# An antibody Fv against the ABM domain of SchA

A glutamate projects from a helical face of the ABM domain of SchA, from Streptomyces halstedii, with an arginine beside it and an aspartate a turn away on either side. This charged ridge is the target of an antibody Fv. Every complex described here is modelled, and every binding outcome is predicted rather than measured.

Target: VRVVLMLDIRDGTQAEVLDAYERMSDRVAAVPGHISDQLCQSLENPTQWLITSEWESAPEFLAWANSEEHLEMVRPLEPYVRGTHSMRYSVL

Starting Fv: VH: QVQLVQSGAEVKKPGASVKVSCKASGYTFTSYDMHWVRQAPGQGLEWMGRIYRVGGYTKYAPRLQDRVTMTRDTSTSTVYMELSSLRSEDTAVYYCARQPLYSLGGEGGLDYWGQGTTVTVSS VL: DVVMTQSPLSLPVTLGQPASISCKSSQSVLYGKGENYLNWFQQRPGQSPRRLIYKASNRASGVPDRFSGSGSGTDFTLKISRVEAEDVGVYYCMQDLHHPPTFGQGTRLEIK

Folding the sequences together gives this model.
């Protein structure tokens, strides 16, 4: 399963977003079923970012995504993000 | 092989500026942050700042924030540190050091260091 | 700034004997229930620092297994199980959770 989380970040907070991602990525790396993640910036719009991640299965991703740990892990990003949009894909 | 090669030693007078370069090779330059750390003679290590892999964004030590500027040139894989309004207390060896990506294996700290650049500030 | 306090500052050791260096932080460097953002570096005479340990207990690639790190929160230890001549140098802890990152004062290890 590939998950794409699109982020509209507040201009001028890019360093803070990078710091928050660093901490969050460390914690998520230990979650059952997590394979990898990447933080990307749009080449066209500097405030449009995304996190792409790969998971062994949809149930494992959903178990984490619906957990209290997930909410605590993502809270440090909240001050720096105006909006988010999440999409999930099967890996063919 | 990852290498960080820094510019040569500098001698400066108080009030001048210095710009030290750090040329990276052996890895994808734009995927890693770079830090600068200095060491006064006979003293410990002091963190100066970092330049992020994205957008040339920076964070500096509060004590140096008004005098330090970090930049980079992605076409030459080179990071620069400029320190202005030099004082005798700025006499030190200046190191660049790479931060590993956490998403690439959960490592931490500063994994590769340059050879150091001696900056001497004397009247 | 988070103050990192090392002890001892000078550590004379007989070859082949164990060595232990303490590092204490003025604030916790444990992020949530996750990782400790505490690293150890070695600086041999005339050389650049070299990473030994990251995230409190993880040995960096190429570091001999006689080096180990332990601890959590505010109290950390670097151990060398059997000191060799090449271990002479200054050892620094560093926290990189709180801005700005800060180093301990260093521990000079010498062979007696």

Numbering is sequential along each chain. Binder residues are marked VH or VL, and unmarked residues belong to the target. Each candidate is compared with the parent sequence, the best design so far.

## Leucine, glycine and lysine at VH 55, 103 and 104

Leucine stands in place of VH Gly55, glycine in place of VH Ser103 and lysine in place of VH Leu104. Only the serine reaches the target, grazing Tyr21, Ser25 and Asp37. Versus the parent sequence, this candidate is predicted to bind about equally well, and it is not kept.

VH Leu55 rests on Gln41, VH Gly103 and VH Lys104 make main-chain hydrogen bonds to Glu22 and Ser25 respectively, and the lysine pairs with Asp37. Losses elsewhere, including the hold of VL Leu97 on Arg23, may offset these gains.

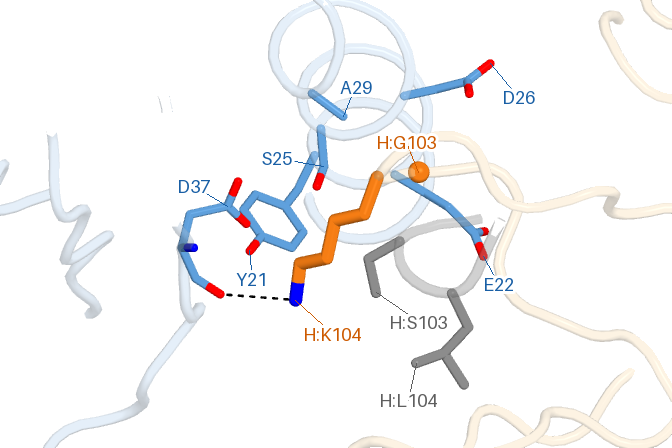
Lysine at VH 104 and glycine at VH 103 near Glu22, Ser25 and Asp37, with old side chains gray, new ones orange and target residues blue. These views use one predicted model apiece and draw its polar contacts as dashes; only those that persist from model to model count as bonds in the text.

## Tyrosine and proline at VH 54 and 102

Tyrosine takes the place of VH Val54, which lies against Leu18 and Gln41. Proline takes the place of VH Tyr102, which hydrogen-bonds to Glu22 and also touches Asp26. Introduced together, they are a predicted setback for binding. No reliable complex emerges, so neither substitution can be singled out.

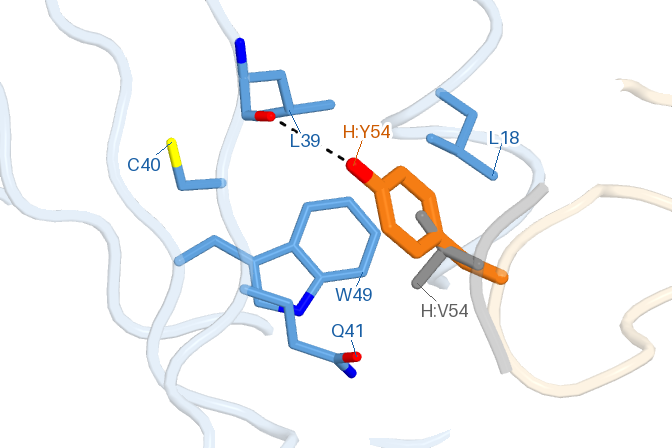
Tyrosine at VH 54, with Leu18, Gln41 and Trp49.

## Phenylalanine and arginine at VH 52 and 54, serine at VL 96

This candidate has phenylalanine in place of VH Tyr52, arginine in place of VH Val54 and serine in place of VL Asp96. The tyrosine covers Ala15, Leu18 and Asp19, hydrogen-bonding to the last. The valine meets Leu18 and Gln41, and the backbone of VL Asp96 binds Arg23. The result is likely on par with the parent sequence, which stays.

VH Phe52 keeps the packing without the hydrogen bond, and VH Arg54 lies along Leu18 and Tyr21. VL Ser96 preserves the bond to Arg23, as suits a main-chain contact. The Fv also shifts, exchanging some contacts around Glu22 for others.

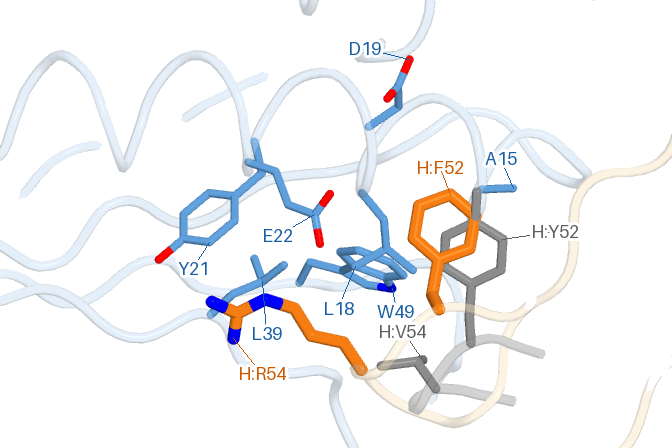
Phenylalanine at VH 52 and arginine at VH 54, with Ala15, Leu18, Asp19 and Tyr21.

## Aspartate at VL 34

Aspartate goes in place of VL Gly34, which brushes Arg27. The model reports impaired binding. Despite the neighbouring positive charge, no dependable arrangement appears; perhaps the loop needs the flexibility or small size of glycine.

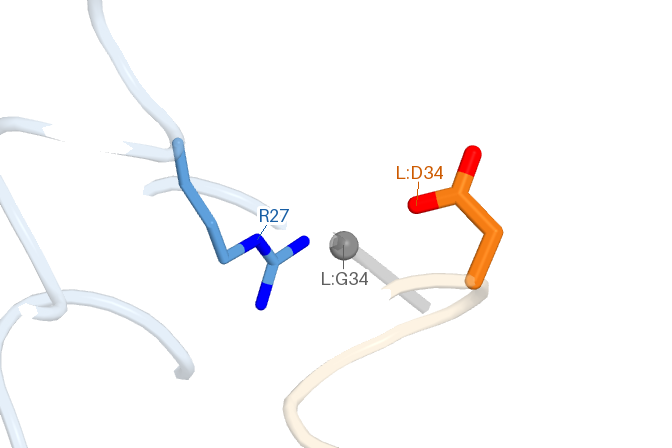
Aspartate at VL 34, with Arg27.

## Glycine and isoleucine at VH 103 and 110

Glycine in place of VH Ser103, lightly in touch with Tyr21, Ser25 and Asp37, accompanies isoleucine in place of VH Leu110, which has no lasting target contact. Following these substitutions, the Fv is expected to bind less tightly. Its placement is uncertain, and the contacts do not explain the loss.

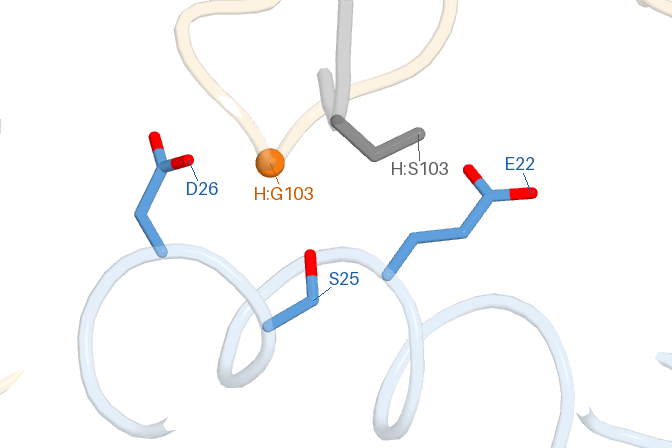
Glycine at VH 103, with Glu22, Ser25 and Asp26.

## Proline at VH 102

Proline alone stands in place of VH Tyr102, the partner of Glu22 and Asp26. Once it is in the sequence, predicted affinity is essentially unchanged, and the parent sequence is retained.

The proline sits against Tyr21 and Glu22, while the VH Ser103 backbone bonds to Ser25 and VH Leu104 reaches Ala29 and His34. These contacts plausibly compensate for the lost hydrogen bond to Glu22.

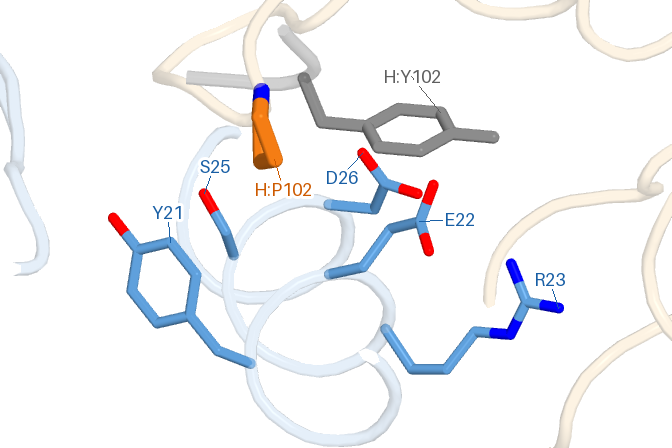
Proline at VH 102, with Tyr21, Glu22, Ser25 and Asp26.

## Arginine at VH 52

Arginine in place of VH Tyr52 changes the side chain over Ala15, Leu18 and Asp19. Versus the parent sequence, it is predicted to bind worse, and the model finds no trustworthy fit. Since phenylalanine is tolerated in an earlier combination, this spot probably values a flat ring above a countercharge for Asp19.

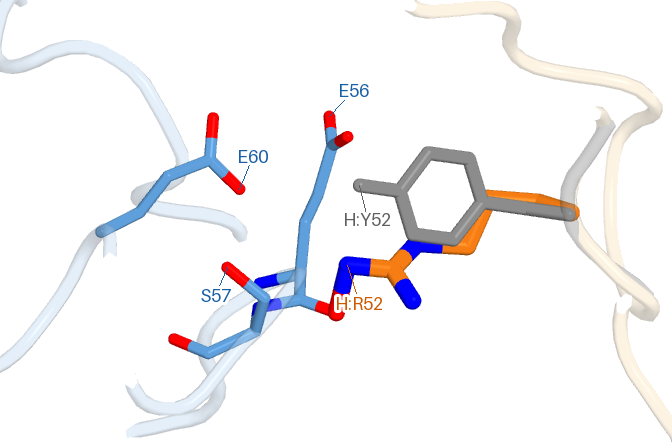
Arginine at VH 52, with target residues Glu56, Ser57 and Glu60.

## Glutamate at VL 37

Glutamate goes in place of VL Tyr37, which leans on Arg23 and Asp26 and hydrogen-bonds to the latter. In this Fv, the substitution is a computed setback for binding. The geometry is unresolved, but removing the ring and bringing a negative charge toward Asp26 are both plausible costs.

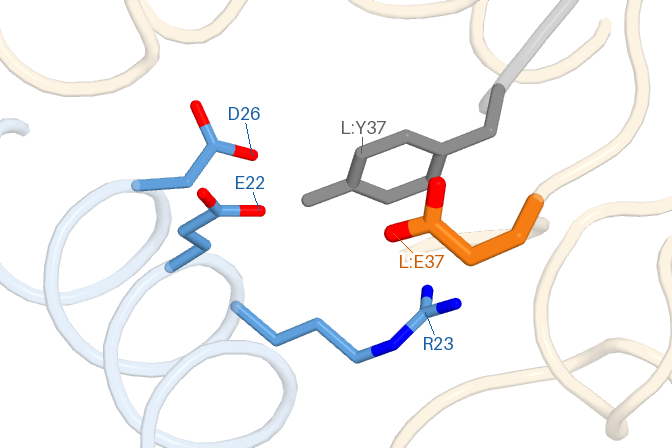
Glutamate at VL 37, with Glu22, Arg23 and Asp26.

## Leucine at VL 31

Leucine stands in place of VL Tyr31, whose ring lies against Arg23 and Arg27. By prediction, this is likely a poorer binder than the parent sequence. No convincing complex results. Aromatic rings can stack with the guanidinium group of arginine, an interaction that leucine presumably cannot replace.

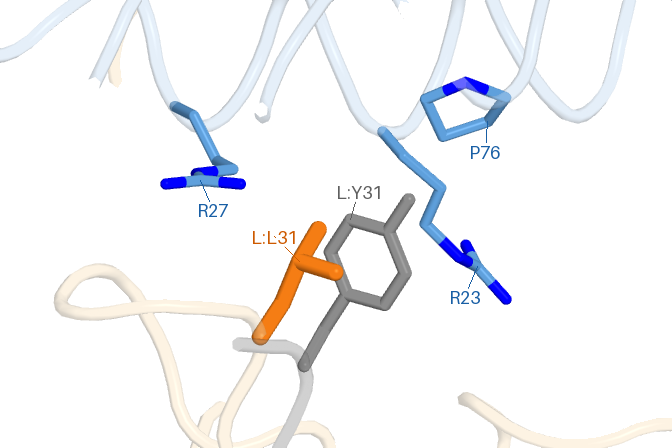
Leucine at VL 31, with Arg23, Arg27 and Pro76.

## Tyrosine and glycine at VH 54 and 103

The parent sequence, still the starting Fv, receives tyrosine in place of VH Val54, beside Leu18 and Gln41, and glycine in place of VH Ser103, which skims Tyr21, Ser25 and Asp37. The model reports improved binding, and both substitutions are carried forward.

VH Tyr54 and VH Tyr57 now both meet Leu18, and the VH Gly103 backbone hydrogen-bonds to Asp26, although VL Tyr37 loses its packing there. Better burial of Leu18 and a closer main-chain approach may both help. Each substitution also occurs in a poorer candidate, so context appears to matter.

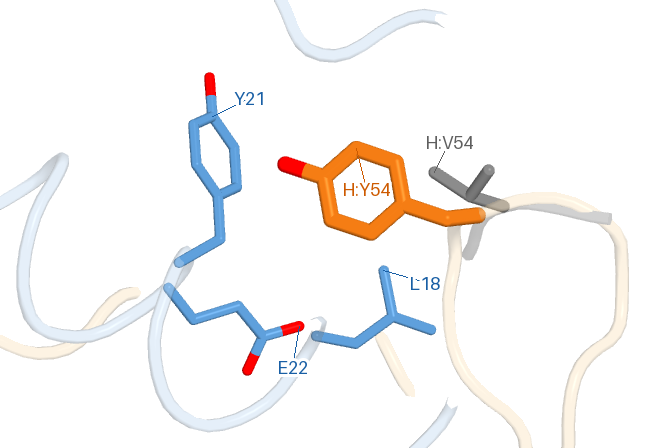
Tyrosine at VH 54, with Leu18, Tyr21 and Glu22.

## Tyrosine and asparagine at VH 33 and 57

Tyrosine goes in place of VH Asp33, which sits near the like charge of Glu22. Asparagine goes in place of VH Tyr57, which contacts Gln14, Leu18 and Trp49 and hydrogen-bonds to Gln41. Following these substitutions, the Fv is expected to bind far less tightly.

No reliable structure shows why. Lost aromatic packing, or crowding by the new tyrosine, may outweigh any relief of repulsion.

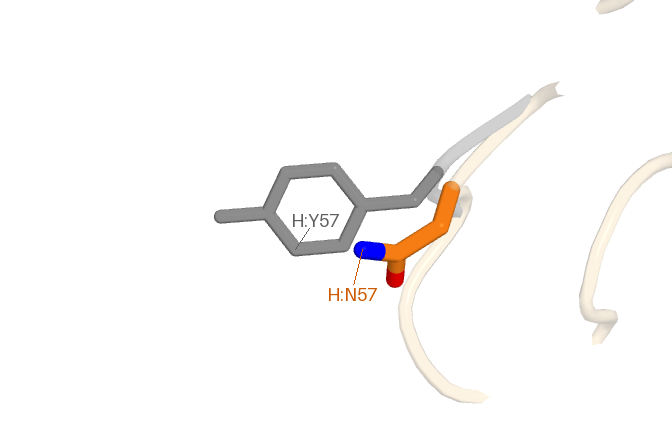
Asparagine at VH 57, with no target residue near enough to draw.

## Isoleucine and lysine at VH 59 and 102, asparagine at VL 33

Isoleucine stands in place of VH Lys59, which touches Ala15 and forms salt bridges with Glu16 and Asp19. With it come lysine in place of VH Tyr102, now only grazing Glu22 and Asp26, and asparagine in place of VL Lys33, faintly touching Glu72. Once these are in the sequence, predicted affinity is far lower.

The complex is poorly defined. Loss of the salt bridges is a reasonable suspect, though no candidate isolates it.

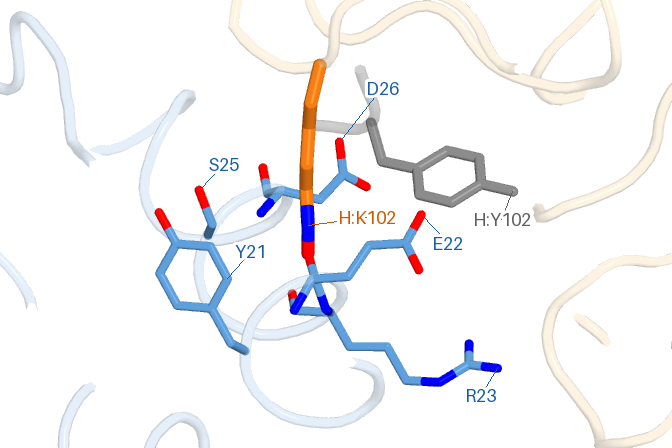
Lysine at VH 102, with Glu22, Arg23 and Asp26.

## Proline and lysine at VH 102 and 104, isoleucine at VL 35

This candidate has proline in place of VH Tyr102, lysine in place of VH Leu104 and isoleucine in place of VL Glu35. The tyrosine just reaches Glu22 and Asp26, the leucine brushes Asp26, and the glutamate has no stable target partner. Introduced together, the substitutions are a large predicted improvement, and all join the parent sequence.

VH Pro102 fits against Glu22 and Ser25. VH Lys104 lies along Ala29, His34 and Ile35, hydrogen-bonding to the backbone of the first two. VL Ile35 covers Asp26 and Arg27, and VH Tyr54 gains a bond to the Leu39 backbone. The benefit probably comes from engaging several loosely used positions at once.

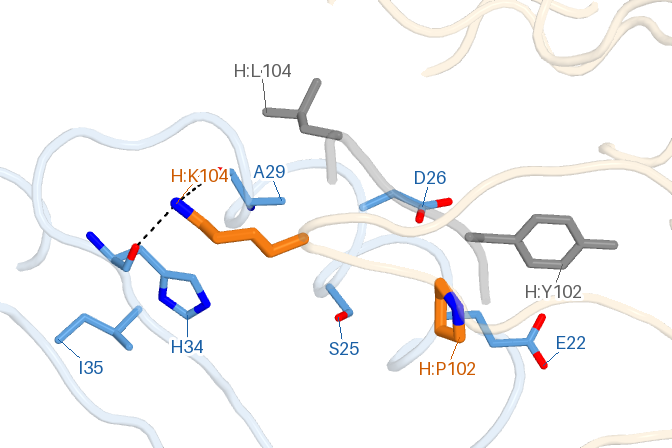
Proline at VH 102 and lysine at VH 104, with target residues Glu22, Ser25, Ala29, His34 and Ile35.

## Arginine at VH 99

Arginine goes in place of VH Gln99, a hydrogen-bond partner of Glu22. In the model, this is likely a slightly better binder than the parent sequence, and it is kept. The contact with Glu22 becomes a salt bridge, but the new charge also lies near Arg23, which may limit the gain.

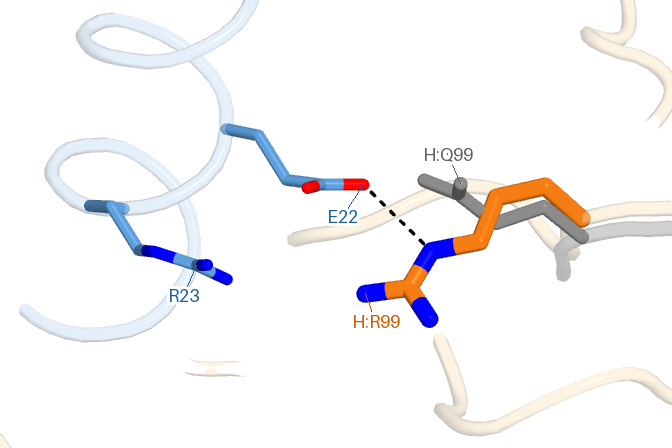
Arginine at VH 99, with Glu22 and Arg23.

## What this surface asks of a binder

The best design, predicted to bind far better than the start, carries VH Tyr54, VH Arg99, VH Pro102, VH Gly103, VH Lys104 and VL Ile35.

Final Fv: VH: QVQLVQSGAEVKKPGASVKVSCKASGYTFTSYDMHWVRQAPGQGLEWMGRIYRYGGYTKYAPRLQDRVTMTRDTSTSTVYMELSSLRSEDTAVYYCARRPLPGKGGEGGLDYWGQGTTVTVSS VL: DVVMTQSPLSLPVTLGQPASISCKSSQSVLYGKGINYLNWFQQRPGQSPRRLIYKASNRASGVPDRFSGSGSGTDFTLKISRVEAEDVGVYYCMQDLHHPPTFGQGTRLEIK

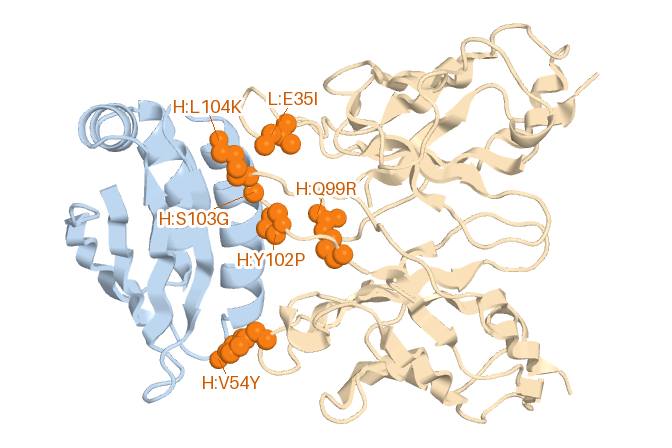
The final complex, with the target pale blue, the binder pale orange and side chains that differ from the start as orange spheres.

The predictions favor positive charges along the acidic ridge: VH Arg50 and VH Lys59 at Asp19, VH Arg99 at Glu22, and VL Lys55 at Asp26. On its flanks they favor aromatic rings, at VH 52, 54 and 57 over the patch around Gln14 and Leu18, and at VL 31 and 37 against Arg23. In the VH loop beside the ridge, they prefer compact proline and glycine at 102 and 103, followed by a lysine that reaches the target backbone, in company with a nonpolar side chain at VL 35.

They disfavor arginine at VH 52, leucine at VL 31 and acids at VL 34 or 37, as well as the tested combinations that remove VH Tyr57 or VH Lys59. Substitutions are best judged in context, since proline at VH 102 appears in poorer, equal and far better predicted binders.